The target is a globin domain-containing protein from Bacteroidota.

Target sequence: MKPEQIKLVKKTWKILMGINPTIIGDAFYSKLFTDHPAIRKLFPSDMNQQYIKLVDMLTSIIMNLDHLESVSEEIIAMSNRHTGYGVKPAHYEMVRSALLWTLQKGLGAEWSDDIENAWIACYQSLADTMIQNS

Starting binder: SNLSNWSPFKLFLYFFFRYNLFGKEEFAKKMKKETEGQPEEILKKFLKLAKSEDKGIRDVMKNGLFLFLLAQGIDFKTEEELDEWIKKQ

Predicted structure:
């Protein structure tokens, strides 16, 4: 990711964090379940913890993107190649679609091509970290 | 390949995506099976970094530790419960 894209992702996420986190989580899972109704049954009827943990974990990742890239490169170099584990490509696209939709709705008129491209690059960097050496 | 050989950040991302695709119960069942080979090694990785002096690393790795412990059958309801558990380790 370019440094300017990291800054843009952090800035726009901070704007969303001015909204109630459970509203952000609800938007994400509502989109996910609308697009993929079959997976709803894998989740509990009370989604409050899912909403909170999604937002908390995303916040920890996003606010530390630049730092984690530096530390992760060193830590990843110590890892062996993995096989047979991972998130399927279709699952990456399900999460990606729900995330981008949520960001677009939350940012409204501030949503732009530059913001969209920054978030796509962010998501791709995380996905690449999970699948590298496979 | 054994998940215990993965970097802590890669393990956290893997758990994070699975948790958000499967929900808590199904996540715990799947990840318990996938981590049963060397759960102590995975615990050591997360625990060491959850005690890091660096706040960013600490925040991320506490989330990884939460998800791993959930997979092992320990469901902390609050951040304070997890923090107290870490303190005892």
């Amino acid at each position: 990711m370019k440094p300017e894209q990291i800054k843009l992702v952090k800035k726009t996420w901070k704007i969303l964090m001015g909204i109630n986190p459970t509203i952000i989580g609800d938007a994400f899972y509502s989109k996910l379940f609308t697009d993929h109704p079959a997976i709803r049954k894998l989740f509990p009827s009370d989604m409050n913890q899912q909403y909170i943990k999604l937002v908390d974990m995303l916040t920890s990742i996003i606010m530390n993107l630049d730092h984690l890239e530096s530390v992760s490169e060193e830590i990843i170099a110590m890892s062996n190649r993995h096989t047979g584990y991972g998130v399927k490509p279709a699952h990456y696209e399900m999460v990606r679609s729900a995330l981008l939709w949520t960001l677009q709705k939350g940012l409204g008129a501030e949503w732009s091509d530059d913001i969209e491209n920054a978030w796509i690059a962010c998501y791709q960097s995380l996905a690449d970290t999970m699948i590298q050496n496979s | 390949s054994n998940l215990s050989n993965w970097s802590p950040f890669k393990l956290f991302l893997y758990f994070f995506f699975r948790y958000n695709l499967f929900g808590k119960e199904e996540f715990a069942k799947k990840m318990k099976k996938e981590t049963e080979g060397q759960p102590e090694e995975i615990l050591k990785k997360f625990l060491k970094l959850a005690k890091s002096e660096d706040k960013g690393i600490r925040d991320v790795m506490k989330n990884g530790l939460f998800l791993f412990l959930l997979a092992q059958g320990i469901d902390f309801k609050t951040e304070e419960e997890l923090d107290e558990w870490i303190k005892k380790q």

Every structure and outcome here comes from computer prediction, and none has been measured in an experiment.

## Step 1: F12Y and V60I

The binder's F12 rests against target M57 and I61, and its V60 against target S60 and L68. Are F12Y and V60I together good or bad for binding?

Bad: the prediction is far worse, with no reliable bound pose. Both mutations add bulk, so crowding is plausible, though either could be responsible. The starting binder remains the template, the best design so far and the base for the next mutations.

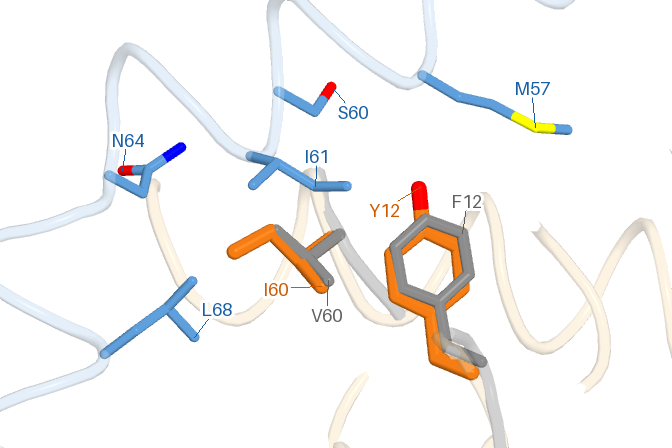
V60I and F12Y near target M57, S60, I61 and L68, with old side chains in gray, new ones in orange and target residues in blue. In every panel, a dashed line is a polar contact in that particular model; a bond that most other predictions lack is treated as absent in the text.

## Step 2: N20I and E26F

Binder N20 hydrogen bonds to target Y29 through both side chain and backbone, while binder E26 just grazes target L42. Should we worry that N20I and E26F might wreck binding?

No, they are predicted to enhance it greatly, and both join the template. I20 keeps the backbone bond and settles against target F28 and L54, while F26 packs against target L42. Two polar side chains have become hydrophobic ones facing hydrophobic neighbors, which likely outweighs the lost hydrogen bond. The credit goes to the pair.

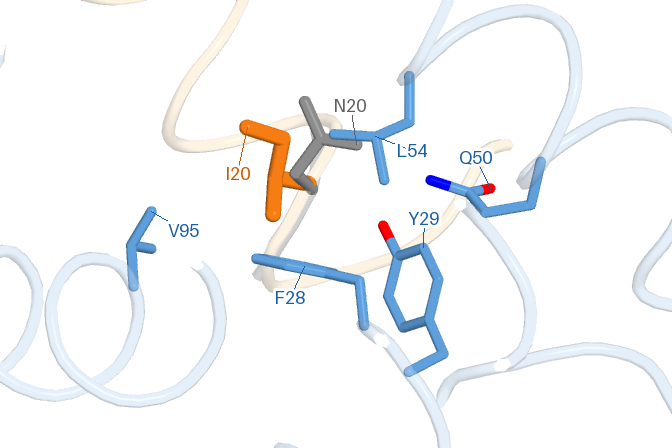
N20I among target F28, Y29 and L54.

## Step 3: Y19I and F26Y

Binder Y19 lies along target Q50 and K53, and binder F26 covers target L42. Would ordering Y19I with F26Y give us a better binder?

No, the prediction is a worse one. I19 keeps a backbone hydrogen bond to target Q50 but loses the packing, and Y26 finds no steady contact. Binder F16 also loses target L54, and binder K24 its bond to target Q49. The thinner interface probably explains the decline.

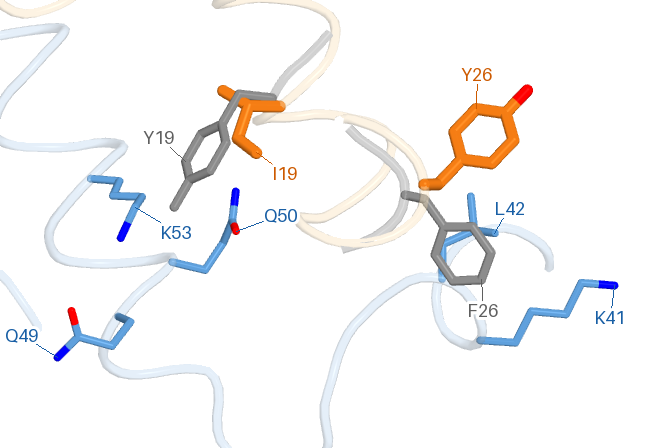
Y19I and F26Y near target L42, Q50 and K53.

## Step 4: G23A

G23 sits in the loop after the binder's first helix, brushing target L42, F43 and Q50. Does G23A compromise binding relative to the template?

Yes, severely, according to the prediction, which no longer places the binder with confidence. The mutation adds only a methyl group. There may be no room for it, or the turn may need backbone angles that only glycine adopts easily.

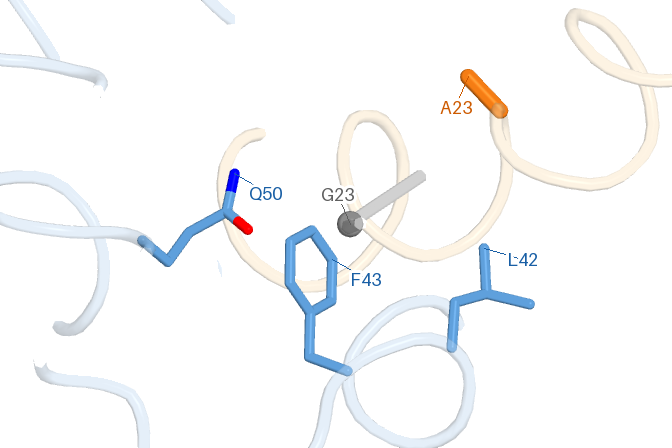
G23A, laid onto the template's pose, beside target L42, F43 and Q50.

## Step 5: K10E and L21Y

On the binder's first helix, K10 lightly touches target T129, M130 and N133, and L21 packs against target H91 and V95. Is K10E plus L21Y good or bad for binding?

Very bad in the prediction, and no dependable pose emerges. Tyrosine may be too large for the leucine's place, but the charge reversal at position 10 could matter too.

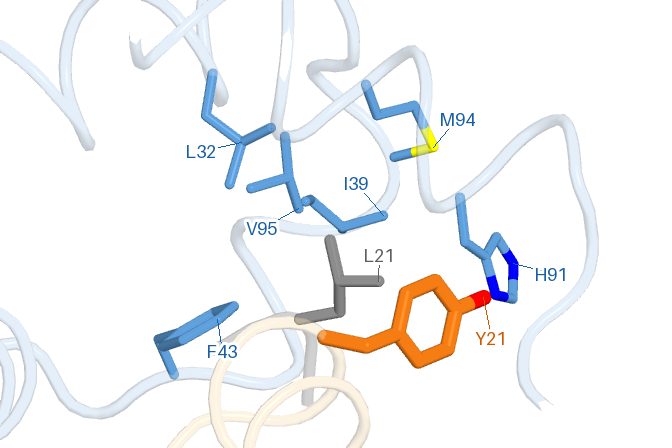
L21Y, overlaid on the template's pose, among target L32, H91 and V95.

## Step 6: F17L

Binder F17 presses against two target aromatics, Y92 and Y123. Is there reason to fear that F17L will ruin binding?

No, predicted binding improves, and L17 enters the template. The leucine keeps target Y92 and trades Y123 for V87, V95 and M130. Meanwhile, binder F9 reaches target I75 and binder L21 reaches target M94. A smaller, more flexible hydrophobic side chain seems to let the helix seat better.

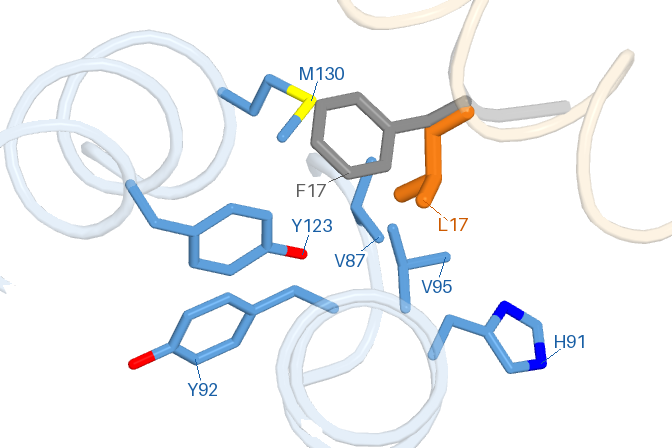
F17L surrounded by target V87, Y92, V95, Y123 and M130.

## Step 7: N5R and L67E

N5, in the binder's opening loop, makes a backbone hydrogen bond to target S79, and L67, on its fourth helix, leans on target M57. Would N5R with L67E be a better binder to order?

No, it is predicted to be far worse, with no trustworthy pose. Putting a charge against methionine is a likely cost, although the arginine's part cannot be separated out.

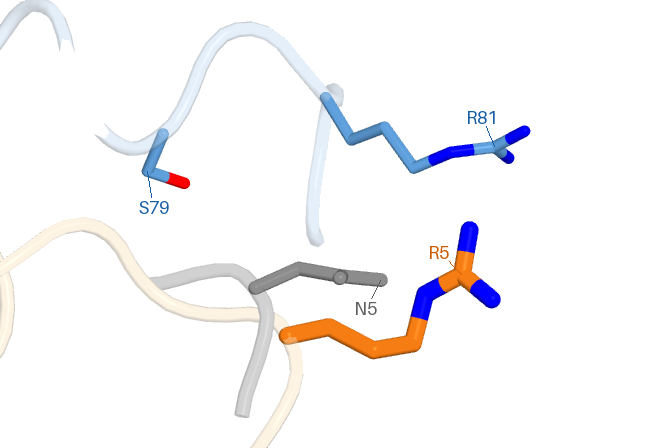
N5R, placed on the template's pose, near target S79 and R81.

## Step 8: W6S

Binder W6 only skims target S79, T83 and Y85. Does W6S set binding back?

No, it is predicted to roughly match the template, which keeps W6. The serine packs against target Y85 and hydrogen bonds to it, and binder L3, K10 and Y14 also gain contacts with that tyrosine. These may offset the missing ring, or the ring may contribute little to begin with.

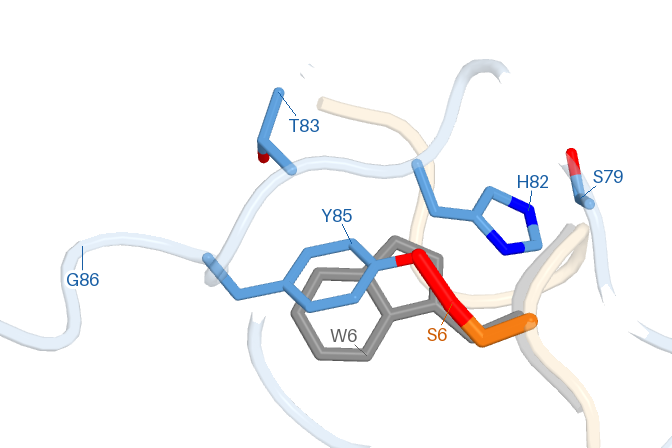
W6S beside target S79, T83 and Y85.

## Step 9: K24M

K24, on the binder's second helix, touches and hydrogen bonds to target Q49, while its backbone bonds to target Q50. Good or bad for binding: K24M?

Bad, by a wide predicted margin, and the binder's placement becomes uncertain. Methionine has much of lysine's length but lacks its charged, hydrogen-bonding tip, which suggests that the tip matters at this polar spot.

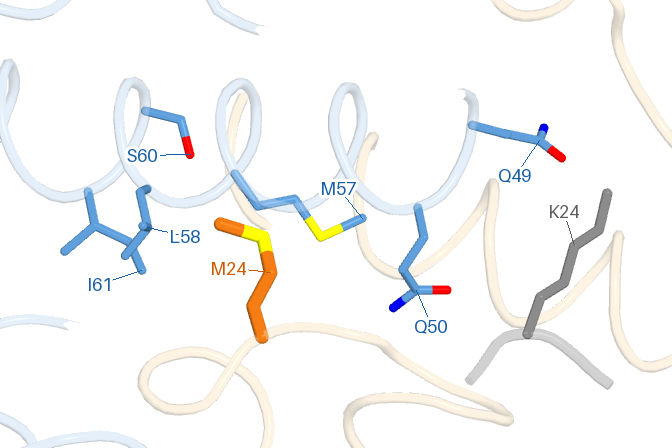
K24M, laid onto the template's pose, with target residues including Q49 and Q50.

## Step 10: F16Y

Binder F16 nestles among target L54, M57, L58 and I61. Should adding a hydroxyl with F16Y worry us?

Yes, binding is predicted to worsen sharply. Y16 keeps those neighbors and even hydrogen bonds to the backbone of target L54 and L58, but binder F12 loses target M57 and binder L17 loses target M130. Burying a polar group in this oily pocket probably costs more than the new bonds return.

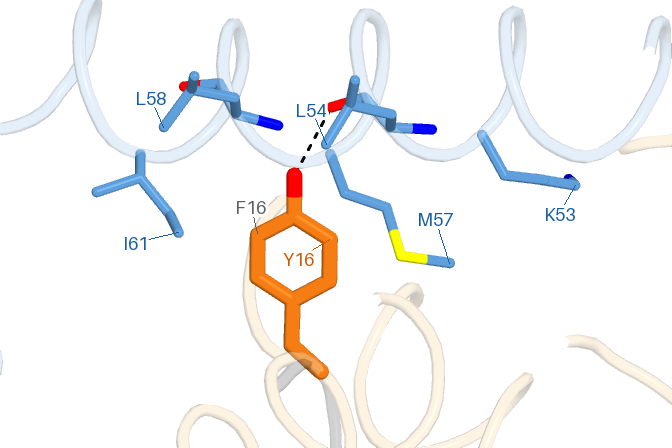
F16Y among target L54, M57, L58 and I61.

## Step 11: F12V and I20V

Binder F12 meets target M57 and I61, and binder I20 meets target F28, Y29 and L54. Would trimming both, with F12V and I20V, buy us a better binder?

No, a worse one is expected. V20 keeps the isoleucine's contacts, but V12 has no steady partner. Binder K10 and D54 also let go of target Q132 and H67, respectively. The contacts point toward a gap at position 12, without clearing I20V.

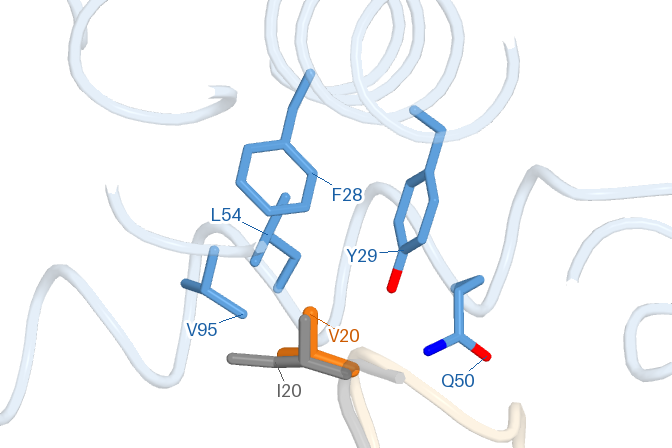
I20V beside target F28, Y29 and L54.

## Step 12: R18N and F22Q

Binder R18 has no lasting target contact, and F22, in the loop just beyond it, brushes target L42, F43 and H91. Do R18N and F22Q compromise binding?

No, they are a predicted improvement, and the template takes both. N18 still has no steady contact, but Q22 packs against target L42, and binder G23 gains a backbone-to-backbone hydrogen bond with that leucine. Binder L21 loses target M94. A better-seated loop may explain the gain, though neither mutation is tested alone.

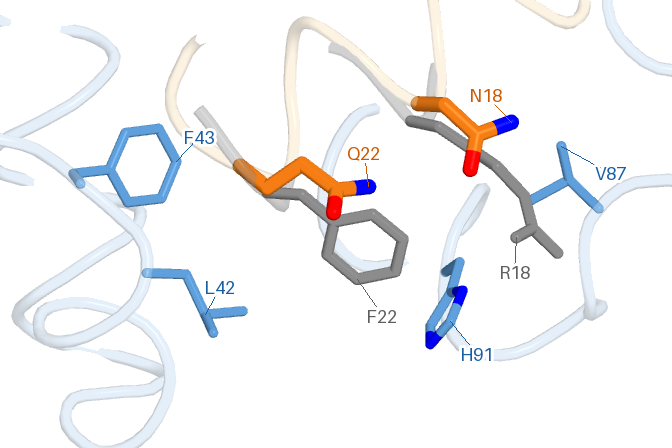
F22Q and R18N with target L42, F43, V87 and H91.

## Step 13: L13T and K24S

Binder L13 sits against target L126, T129 and M130, and binder K24 bonds to target Q49. Are L13T and K24S good news or bad for binding?

Bad news, with a large predicted drop. T13 holds on to target L126 and M130 but loses T129, while S24 gives up the bond and merely grazes target Q50. Both replacements appear too short for their jobs.

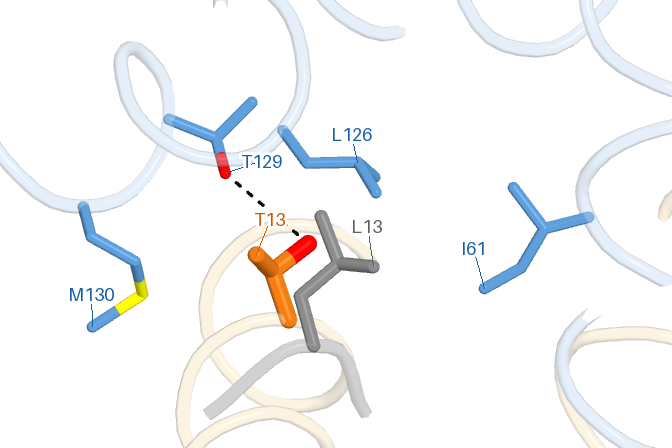
L13T near target L126, T129 and M130.

## Step 14: Q22F and I74K

Binder Q22 rests on target L42, while I74, in a later binder loop, has no steady target contact. Should we be nervous about Q22F with I74K?

Yes, predicted binding gets worse. F22 touches target L42 and H91, and binder L21 regains target M94, but the backbone bond from binder G23 to target L42 disappears. This mirrors step 12 and suggests that glutamine suits the loop, although I74K may carry its own cost.

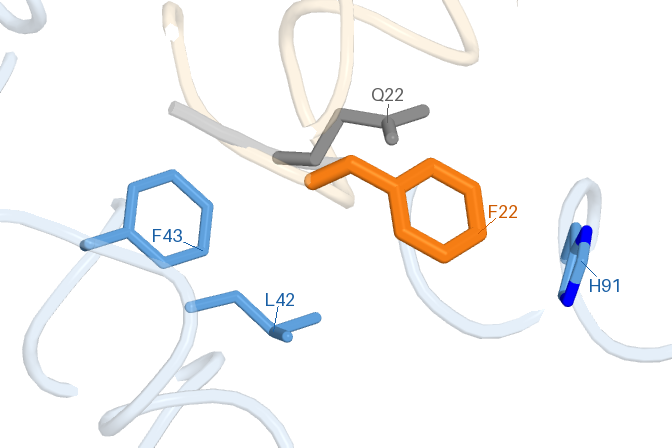
Q22F beside target L42, F43 and H91.

## Step 15: F16Q

Binder F16 occupies the pocket lined by target L54, M57, L58 and I61. Would ordering F16Q improve on the template?

No, the computed result is a far worse binder, without a convincing pose. Glutamine is smaller than phenylalanine and tyrosine is larger, yet both are more polar and both fare badly. The pocket seems to want a fully nonpolar occupant.

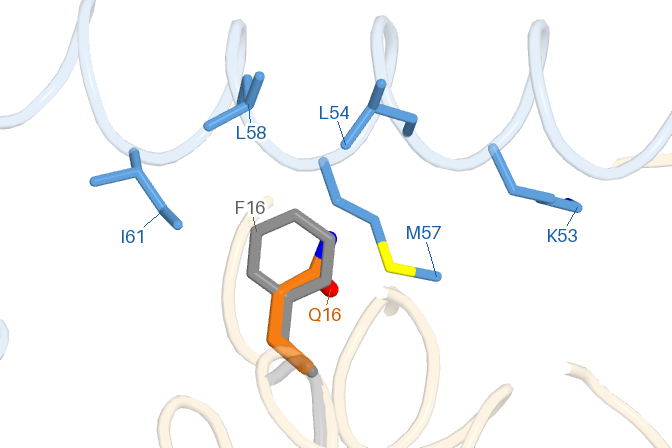
F16Q, overlaid on the template's pose, among target L54, M57, L58 and I61.

## Step 16: W6I and Y14I

In the current template, binder W6 lies against target G84 and Y85, and binder Y14 against G86 and V87 of the same target loop. Do W6I and Y14I undermine binding?

Yes, heavily, in a prediction that cannot settle on a pose. Since serine is tolerated at position 6 in step 8, suspicion falls on losing Y14. Still, isoleucine is a different replacement and the template has changed, so either mutation could be at fault.

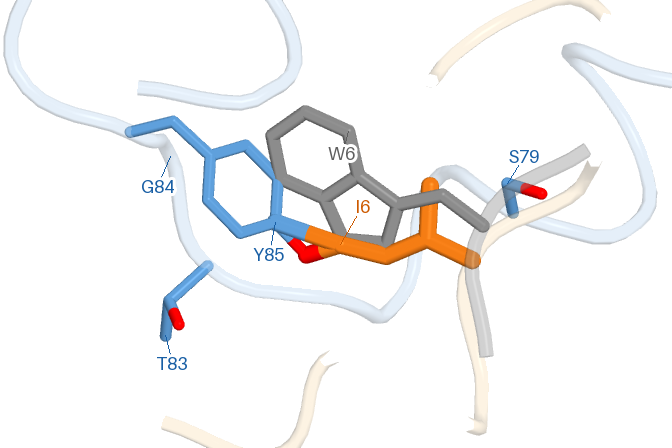
W6I, placed on the template's pose, near target T83, G84 and Y85.

## Step 17: T78S

T78 lies in a binder loop and makes no consistent contact with the target. Is T78S good or bad for binding?

Neither: the prediction is about the same, and the template keeps T78. Serine makes no steady contact either, as one might expect of a conservative mutation away from the interface.

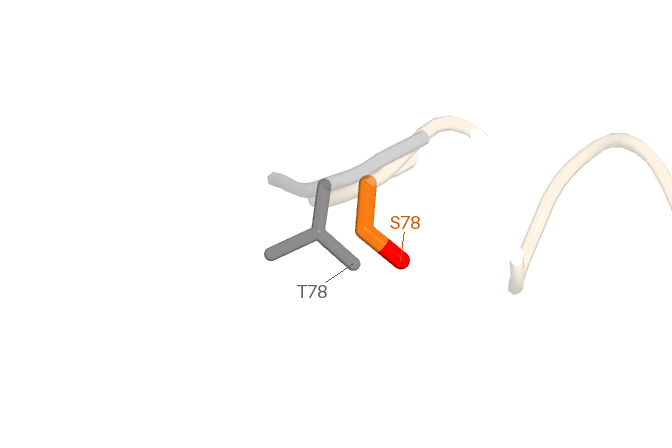
T78S, with no target residue close enough to be drawn.

## Step 18: G56Y

G56, on the binder's fourth helix, sits just within reach of target N64. Should we worry about G56Y spoiling binding?

Yes, binding is expected to weaken. The tyrosine does pack against target N64 and H67, so the contacts alone don't explain the decline.

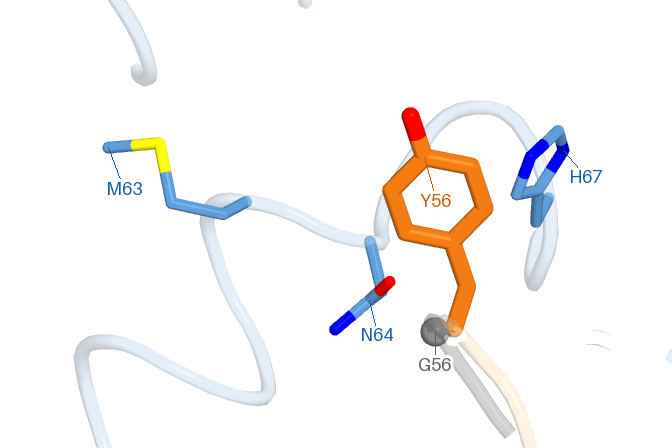
G56Y beside target M63, N64 and H67.

## Step 19: L17F and G56S

Binder L17 fits against target V87, V95 and M130, while binder G56 grazes target N64. Do L17F and G56S compromise binding relative to the template?

Yes, predicted binding is far worse, and no credible pose is found. L17F undoes the gain of step 6, but earlier designs dock with F17, so it is unlikely to be the whole story. Losing G56, unfavorable in step 18 too, may add to the damage.

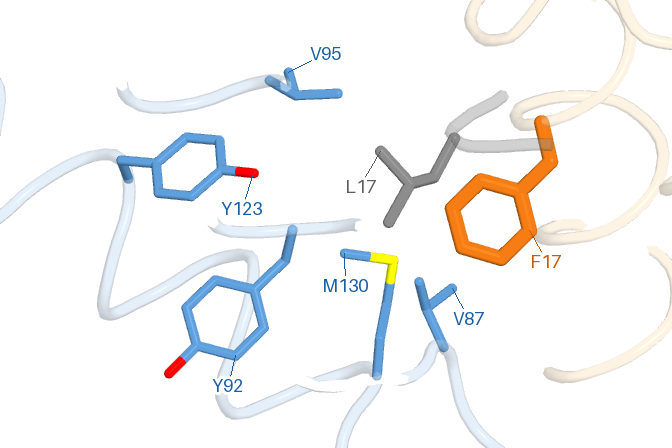
L17F, laid onto the template's pose, among target V87, Y92, V95 and M130.

## What this target wants

The best design in the series carries F17L, R18N, N20I, F22Q and E26F. It is predicted to bind far better than the starting binder, with a confidently modelled interface.

Final binder: SNLSNWSPFKLFLYFFLNYILQGKEFFAKKMKKETEGQPEEILKKFLKLAKSEDKGIRDVMKNGLFLFLLAQGIDFKTEEELDEWIKKQ

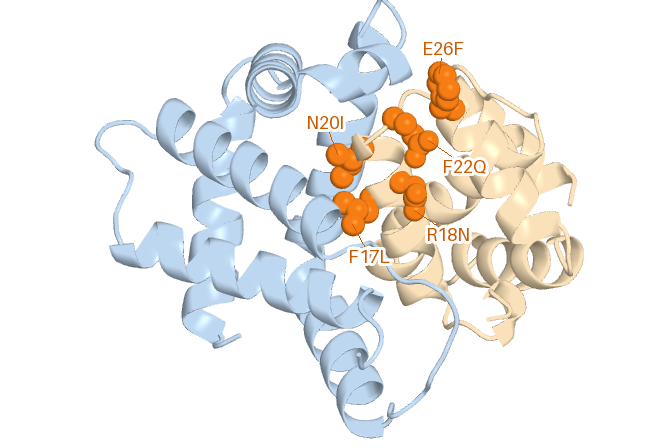
The whole final complex, with the target in pale blue, the binder in pale orange and side chains that differ from the start as orange spheres.

The predictions favor a hydrophobic face on the binder's first helix. F16 fills the pocket of target L54, M57, L58 and I61, with binder F12 alongside and binder L13 against target L126, T129 and M130. Position 17 does better with leucine than phenylalanine. Binder I20 covers target F28 and L54, and binder L21 meets target L32, H91 and V95. At the edges, binder W6 and Y14 lie on the target loop from G84 to V87, and binder Y19 on target Q50 and K53. The fourth helix adds V60, N63, F66 and L67 around target M57 and S60.

Just past the first helix, the preferences are more mixed. The favored arrangement has binder Q22 and F26 on target L42, a glycine at position 23 bonding to that leucine's backbone, and a lysine at position 24 reaching target Q49.

The clearest things to avoid, each seen in a single mutation, are polar groups at binder position 16, alanine at 23, methionine at 24 and tyrosine at 56. Paired mutations argue more tentatively against resizing F12, shortening L13, removing the rings of Y14 or Y19, enlarging L21 or putting a charge at 67. Serine is tolerated at positions 6 and 78. Overall, the predictions favor side chains that match each site in size and polarity, and extra contacts alone do not guarantee a gain.